Redesigning a nanobody against a RAMA domain-containing protein

The surface covered by this nanobody is a largely helical face of a RAMA domain-containing protein from Actinomycetes, where hydrophobic side chains lie among polar and charged ones. Every structure and binding effect described here comes from computation, not measurement.

Target sequence: MATIEVDEGTKQTLAFAARMANATEGEIVRRLIAASSLGQAQEEPKQEAESAQPIYADYEGHRTRGLYYPPGRVEIIDGPLRGQSFKTPTGAARAVVRHYNPSVNDNRNGWGFWQIDNGGGPRVWLQAIRPNDH

Starting nanobody sequence: QVQLVESGGGLVQAGGSLRLSCTASGYSIRGSNLAWYRQAPGKERELVAAITQFGMTYYADSVKGRFTISRDNTKNTVSLQMDSLKPEDTAVYYCNAEGWSYSEGRDLDFWGQGTQVTVSS

Here is the predicted structure of the unmutated complex.
């Protein structure tokens, strides 16, 4: 028996699906993989991993985690937007806002939307490490 | 405050159709898993249909092929299209939303007030 780490919202959804399907969470994962088109061969990613800064944002009761790559790129790594990449923190913030509350203006300052994920220390906005900002 | 409000219930003849809607306020359904339950007098509440945040759907055997659950995240609404209705479908139908609050670190579970569906023979 092996385990994987997933964010809490994904875990809750797997548990929900397992209850509804009268199946195990592992079987739900297996069904999802079997239904996806994971057959493409891809070379391993070799870029950008060395400078990634973990970040997060809380919006509408949902936390979204990402990786910030200086000088501005953000990759979302959990939740329903997982796998999406944005050239700027603002672009990523707008996607989160549009996803969870599409009826409101999504204009946001991403540097004041995302926080540095420092393992439970004081809240620090991404603005604090913005290139050429001060 | 979070509210789920059902609509679209009523009286319909057997073989007919109804569309139930449930609209959330104060809460985005986009990250939520949604379900319709029903309860007839003297019976336990039972699952009718469910849809996950990823779009996976599940149906009780008694409604498969006749009912369709859908979600419209832009309108913050989950719907249940009920076709080929039978007297046995007579019940109060409840909307349910389940999710995870990242800010509070806890499960969320919200219910509507219910809407009556009555199918006459």
């Amino acid at each position: 028996m092996a385990t994987i780490e997933v964010d809490e919202g994904t875990k809750q959804t797997l548990a929900f699906a397992a209850r509804m399907a009268n199946a195990t969470e592992g079987e739900i994962v297996r069904r999802l993989i079997a239904a996806s088109s994971l057959g493409q061969a891809q070379e391993e990613p070799k870029q950008e991993a060395e400078s990634a800064q973990p970040i997060y944002a809380d919006y509408e009761g949902h936390r979204t985690r990402g990786l910030y790559y200086p000088p501005g790129r953000v990759e979302i790594i959990d939740g329903p937007l997982r796998g999406q990449s944005f050239k700027t923190p603002t672009g990523a913030a707008r996607a989160v806002v549009r996803h969870y509350n599409p009826s409101v203006n999504d204009n946001r300052n991403g540097w004041g939307f995302w926080q540095i994920d420092n393992g439970g220390g004081p809240r620090v906005w991404l603005q604090a490490i913005r290139p050429n900002d001060h | 405050q979070v509210q789920l409000v059902e609509s679209g219930g009523g009286l319909v003849q057997a073989g007919g159709s109804l569309r139930l809607s449930c609209t959330a306020s104060g809460y985005s359904i986009r990250g939520s898993n949604l379900a319709w339950y029903r309860q007839a007098p003297g019976k336990e509440r039972e699952l009718v249909a469910a849809i996950t945040q990823f779009g996976m759907t599940y149906y009780a055997d008694s409604v498969k092929g006749r009912f369709t659950i859908s979600r419209d995240n832009t309108k913050n609404t989950v719907s249940l299209q009920m076709d080929s209705l039978k007297p046995e479908d007579t019940a109060v139908y409840y909307c349910n939303a389940e999710g995870w609050s990242y800010s509070e670190g806890r499960d969320l579970d919200f219910w509507g007030q219910g809407t009556q569906v009555t199918v006459s023979s």

Residues are numbered sequentially along each chain, not by an antibody scheme. At the outset, the binder's CDR2 lies against target T13, F16 and M20, CDR1 reaches target H99 and Y100, and CDR3 spans target D7 to R19. All changes are in the binder, and each design is built from and compared with the best one so far, called the reference.

The first design changes G to R at position 31, E to D at 98 and Y to H at 102, and is predicted to bind more weakly. It has no reliable pose, so only the old contacts offer clues. Binder E98 forms a salt bridge with target R19 and a hydrogen bond with target Q12, which the shorter aspartate may struggle to reach.

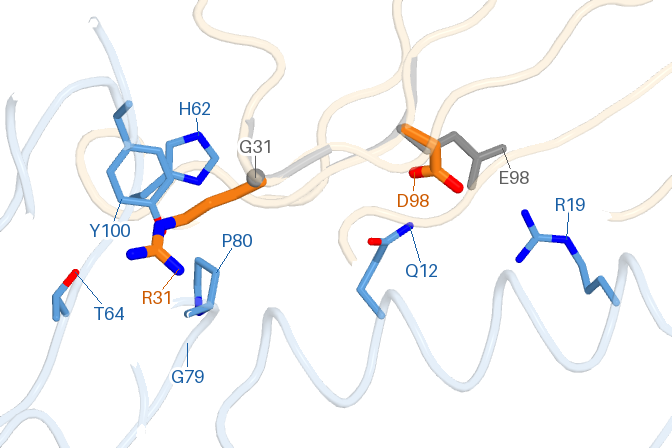
Binder E to D at 98 and G to R at 31, overlaid on the reference pose near target Q12, R19, H62 and Y100, with old side chains gray, new ones orange and target residues blue. Dashes in these pictures mark polar contacts in a single prediction; the text follows the consensus of the predictions, so the two can differ.

Changing R to N at position 30 and Y to D at 102 is expected to hurt. The model cannot place this binder with confidence. In the reference, R30 lies against target H99 and Y100, while binder Y102 hydrogen bonds to target D7. An aspartate there could bring two negative charges together.

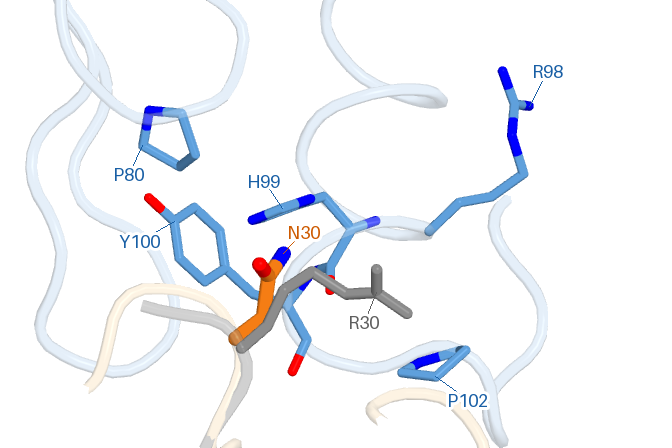
Binder R to N at 30, overlaid on the reference pose near target H99 and Y100.

With G to L at position 31, F to W at 54 and D to L at 107, the nanobody is predicted to bind more tightly. In CDR2, F54 rests only on target T13, whereas the larger W54 spreads across target T10, T13, L14 and L32, plausibly burying more nonpolar surface. Binder L107 settles against target Q12, which the aspartate only grazed, and L31 finds no lasting partner. The pose shifts, and binder S28 lets go of target Y100. No one change can be credited, and all three pass into the new reference.

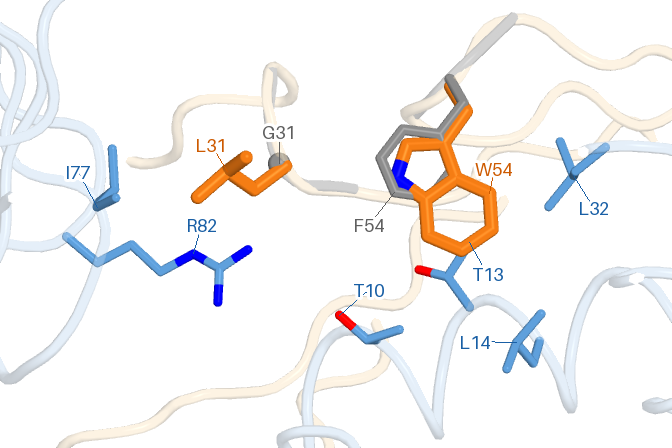
Binder F to W at 54 and G to L at 31 near target T10, T13, L14, L32 and R82, with the old binder overlaid on the new pose.

Next come L to V at position 34 and W to H at 100, giving a better predicted binder. Position 34 only brushes target F16 in either form. Binder H100 keeps the tryptophan's packing against target E8 and G9, and its small polar ring adds hydrogen bonds to target E8 and Q12. The pose moves again: binder N33 and E98 give up their bonds to target Q12, while binder G26 and S28 pair backbone to backbone with target strand residues S85 and G83. The gain may come from this new anchorage as well as from the histidine. This design becomes the reference, with both changes kept.

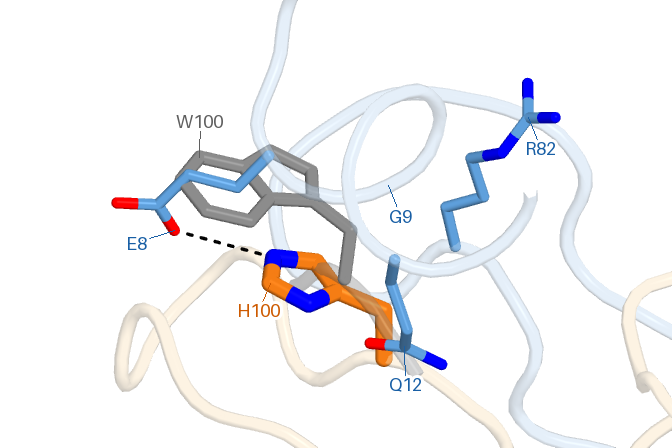
Binder W to H at 100 beside target E8, G9 and Q12.

A design with S to I at position 28, L to F at 31 and Y to I at 102 is predicted to bind much more weakly. In the reference, binder S28 hydrogen bonds to target E75, L31 leans on target R82, and Y102 bonds to target D7 while touching P80 and R82. Isoleucine can supply neither side-chain hydrogen bond, which may be why the binder moves and I102 ends up against target Y56.

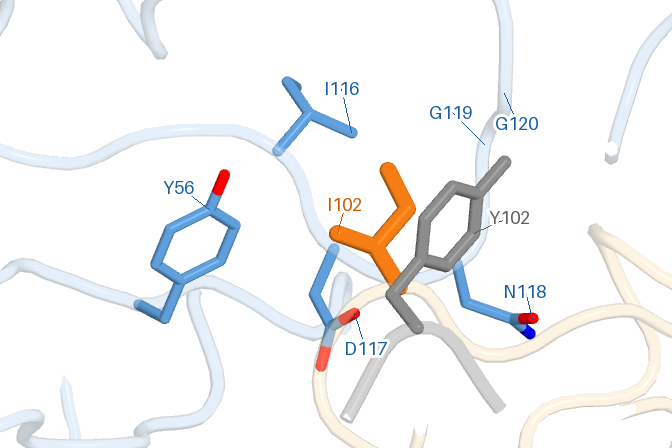
Binder Y to I at 102 near target Y56, with the old binder overlaid on the new pose.

A much poorer predicted binder results from A to L at position 35 and G to D at 99. No dependable pose emerges. Binder A35 sits against target F16, and the backbone of binder G99 bonds to target Q12. Both are small residues close to the helix, so crowding is a reasonable guess.

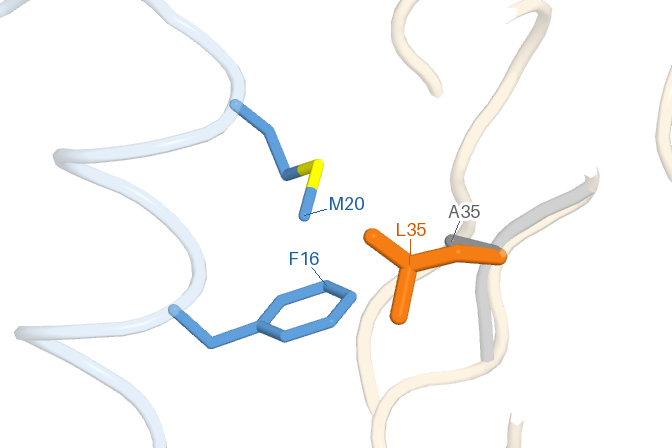
Binder A to L at 35, overlaid on the reference pose near target F16 and M20.

The pairing of V to A at position 34 with W to V at 54 is expected to hurt. Position 34 stays marginal, but V54 holds none of the tryptophan's contacts with target T10, T13, L14 and L32, and binder A35 slips off target F16. Valine is probably too short to cover this patch.

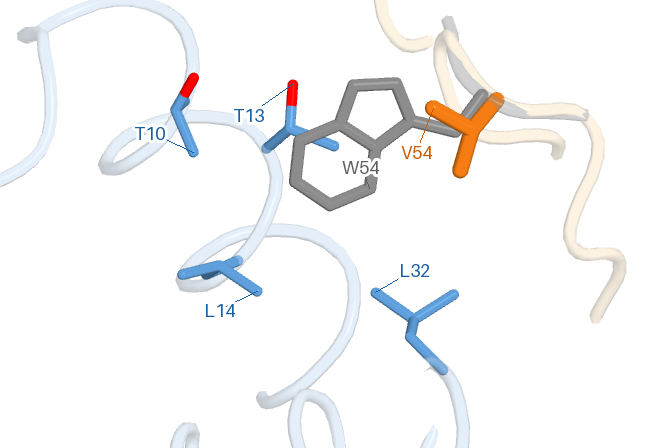
Binder W to V at 54 beside target T10, T13, L14 and L32.

When S to T at position 28 joins E to T at 98 and Y to F at 102, predicted binding is far weaker. The pose is too uncertain to read. Threonine at 98 lacks the charge that pairs with target R19, and phenylalanine lacks the hydroxyl that suits target D7, so the design may lose polar anchors on both sides of CDR3.

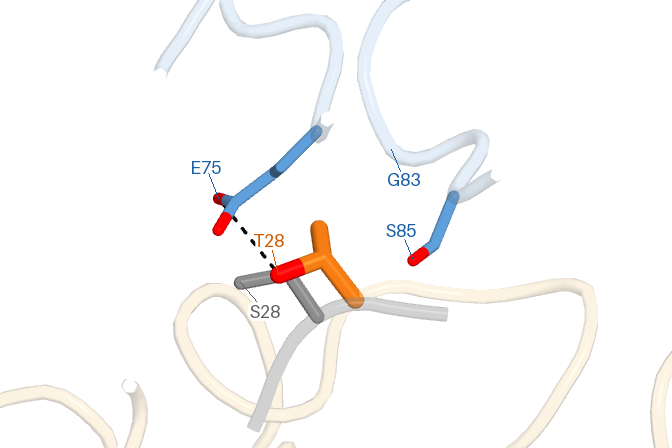
Binder S to T at 28 near target E75, G83 and S85.

S to T at position 28 returns with N to D at 33 and G to L at 99, and this design is predicted to bind more weakly. Binder T28 preserves the serine's contacts with target E75 and G83, and D33 preserves those with target T13 and F16. Binder L99 loses the glycine's backbone bond to target Q12, although binder H100 forms one, and binder Y102 and S103 no longer pack against target P80. The bulkier residue at 99 may be disturbing CDR3.

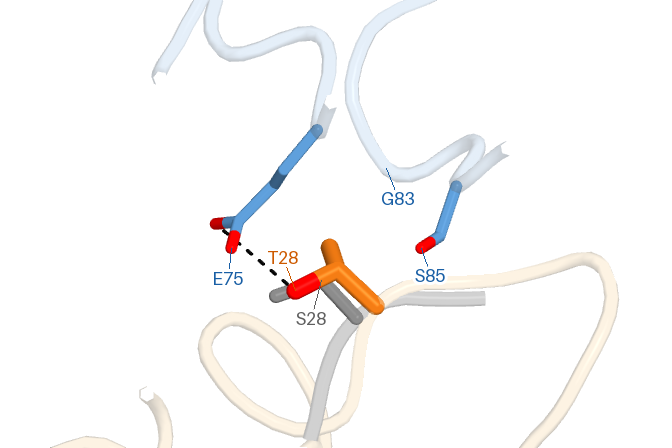
Binder S to T at 28 with target E75, G83 and S85.

Substituting G to Q at position 26 and A to W at 50 makes a poorer predicted binder. Binder Q26 retains the backbone bond to target S85. Binder W50 extends the alanine's contact with target F16 and M20 to A17 and A21, but binder Y58 loses target A17 and M20, and binder A35 loses F16. The large ring seems to displace neighbors that already cover this surface.

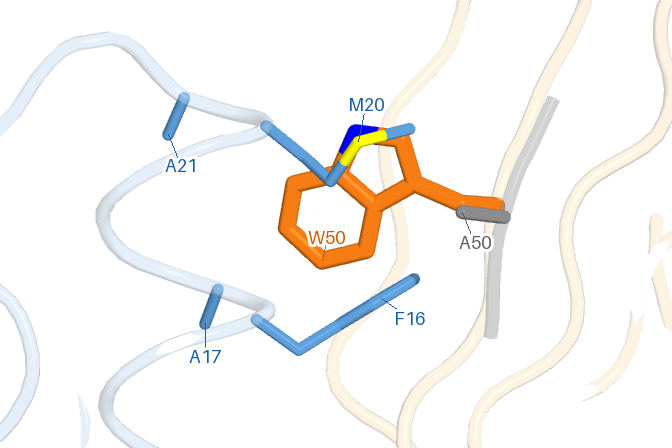
Binder A to W at 50 against target F16, A17, M20 and A21.

Together, Y to D at position 27, I to S at 51 and S to V at 103 are expected to hurt greatly. The binder has no convincing placement. In the reference, Y27 lies on target G83 and S103 pairs its backbone with target P80, while I51 scarcely meets the target. Losing the ring, or hydrophobic support within the nanobody at 51, could each contribute.

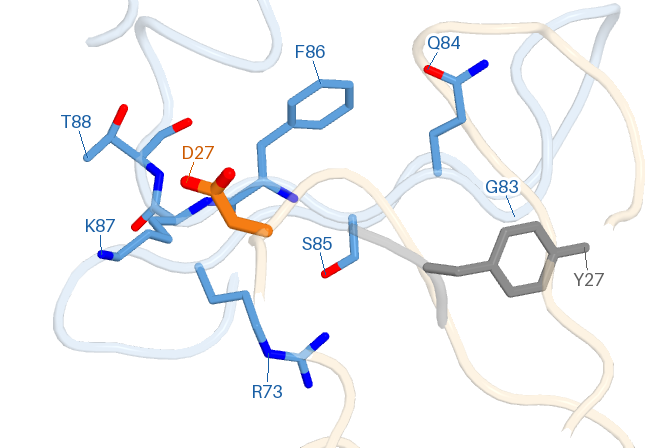
Binder Y to D at 27, overlaid on the reference pose near target G83, Q84 and S85.

The nanobody with T to N at position 52 and Y to N at 58 is predicted to bind far more weakly. Its pose is unresolved. Binder T52 normally rests on target F16, and Y58 covers target A17, M20 and A21. Polar asparagines are likely a poor match for this hydrophobic stretch.

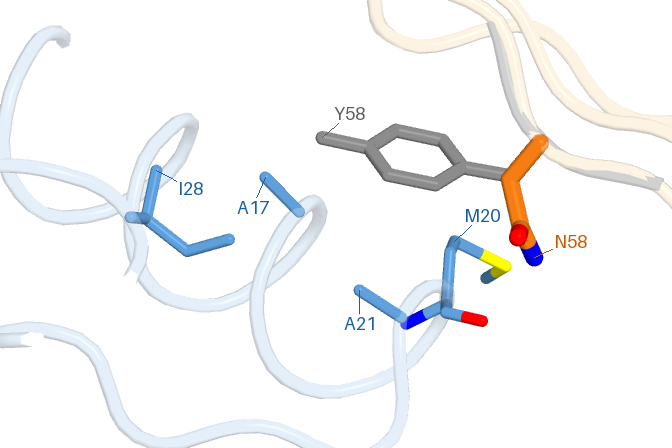
Binder Y to N at 58, overlaid on the reference pose near target A17, M20 and A21.

Changing I to L at position 51, S to L at 103 and L to F at 107 leaves predicted binding about the same. Binder L51 remains peripheral, L103 keeps the backbone bond and packing with target P80, and F107 still touches target Q12. Binder H100 loses its bond to Q12 and binder A35 its contact with target F16, at little apparent net cost. The reference stays as it is.

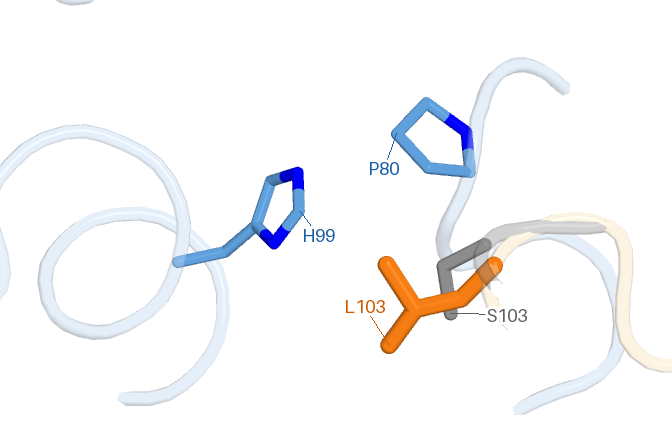
Binder S to L at 103 near target P80 and H99.

L to F at position 31 combined with Y to F at 102 is expected to hurt. Binder F31 adds target I77 and G83 to its contact with R82. Binder F102 still packs against target P80 and R82 but cannot hydrogen bond to D7, and binder H100 loses its bond to target Q12. The extra packing apparently does not repay the lost polar contacts.

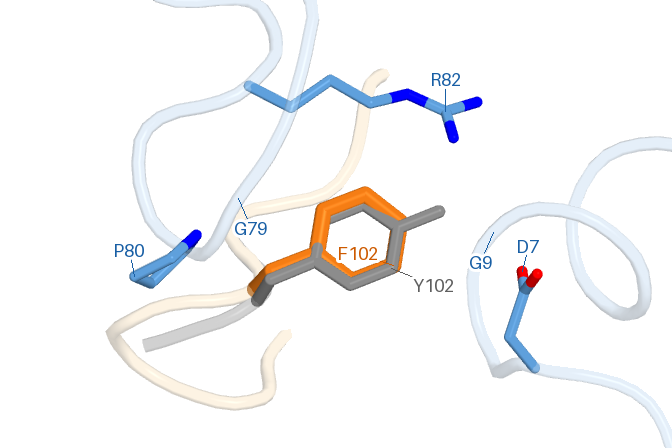
Binder Y to F at 102 among target D7, P80 and R82.

Predicted binding falls sharply with Y to A at position 27, R to K at 30 and Y to L at 102. In the reference, binder R30 forms a salt bridge with target E75 and touches L67. Here the pose shifts, and K30 has no stable contact despite keeping the charge. Binder A27 leaves target G83, and L102 only skims target E8. CDR1 also loses its bonds to target E75 and S85, suggesting that its grip on the strands gives way as a whole.

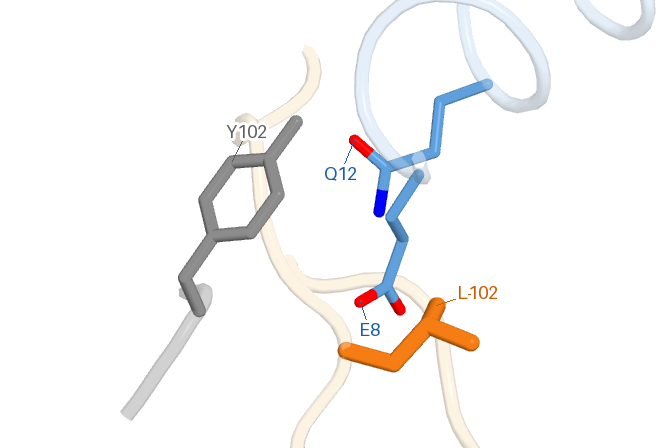
Binder Y to L at 102 near target E8 and Q12, with the old binder overlaid on the new pose.

G to A at position 26, S to Y at 28 and L to G at 31 produce a much poorer predicted binder. The pose changes, binder A26 loses the backbone bond to target S85, and neither Y28 nor G31 keeps a steady partner. Since glutamine at 26 retains that bond, the likelier causes are a tyrosine too large for the space by target E75 and G83, or the loss of the leucine against target R82.

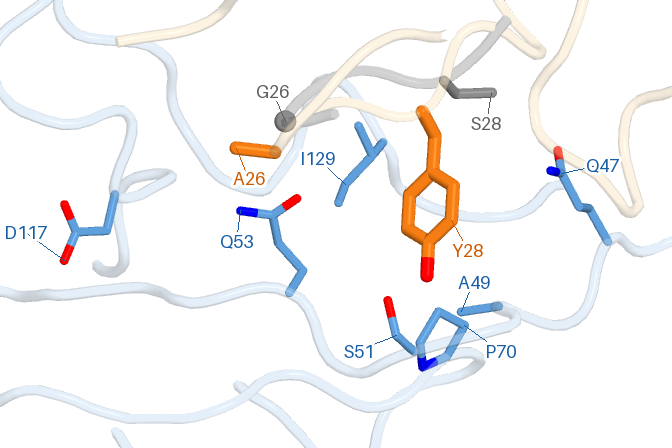
Binder S to Y at 28 and G to A at 26 near target Q47, A49, S51 and Q53, with the old binder overlaid on the new pose.

The best design overall is the fourth, carrying G to L at position 31, L to V at 34, F to W at 54, W to H at 100 and D to L at 107. It is predicted to bind much more tightly than the start, with moderate confidence in the modelled interface.

Final nanobody sequence: QVQLVESGGGLVQAGGSLRLSCTASGYSIRLSNVAWYRQAPGKERELVAAITQWGMTYYADSVKGRFTISRDNTKNTVSLQMDSLKPEDTAVYYCNAEGHSYSEGRLLDFWGQGTQVTVSS

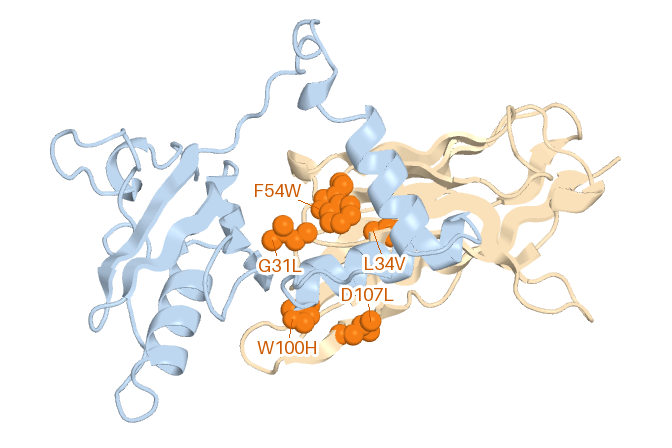
The final complex, with the target pale blue, the binder pale orange and side chains that differ from the start as orange spheres.

Because the changes come in groups, lessons about single positions are inferences. On the target's helical face, the predictions favor a large aromatic at binder position 54 over target T10, T13, L14 and L32, and a tyrosine at 58 over target A17, M20 and A21. Around target F16 they favor compact residues at binder 35, 50 and 52. In CDR3 they favor glutamate at 98 facing target R19, glycine at 99, histidine at 100 bonding to target E8 and Q12, and tyrosine at 102 linking target D7 with P80 and R82.

Along the target's strands, the predictions favor a CDR1 that pairs its backbone with target G83 and S85, with tyrosine at binder 27, a small hydroxyl side chain at 28 and arginine at 30, the latter two engaging target E75. Binder positions 103 and 107 appear more tolerant. The predictions argue against adding bulk at 28, 35, 50 or 99, shrinking the rings at 27, 54 or 58, and removing the charge at 98 or the hydroxyl at 102.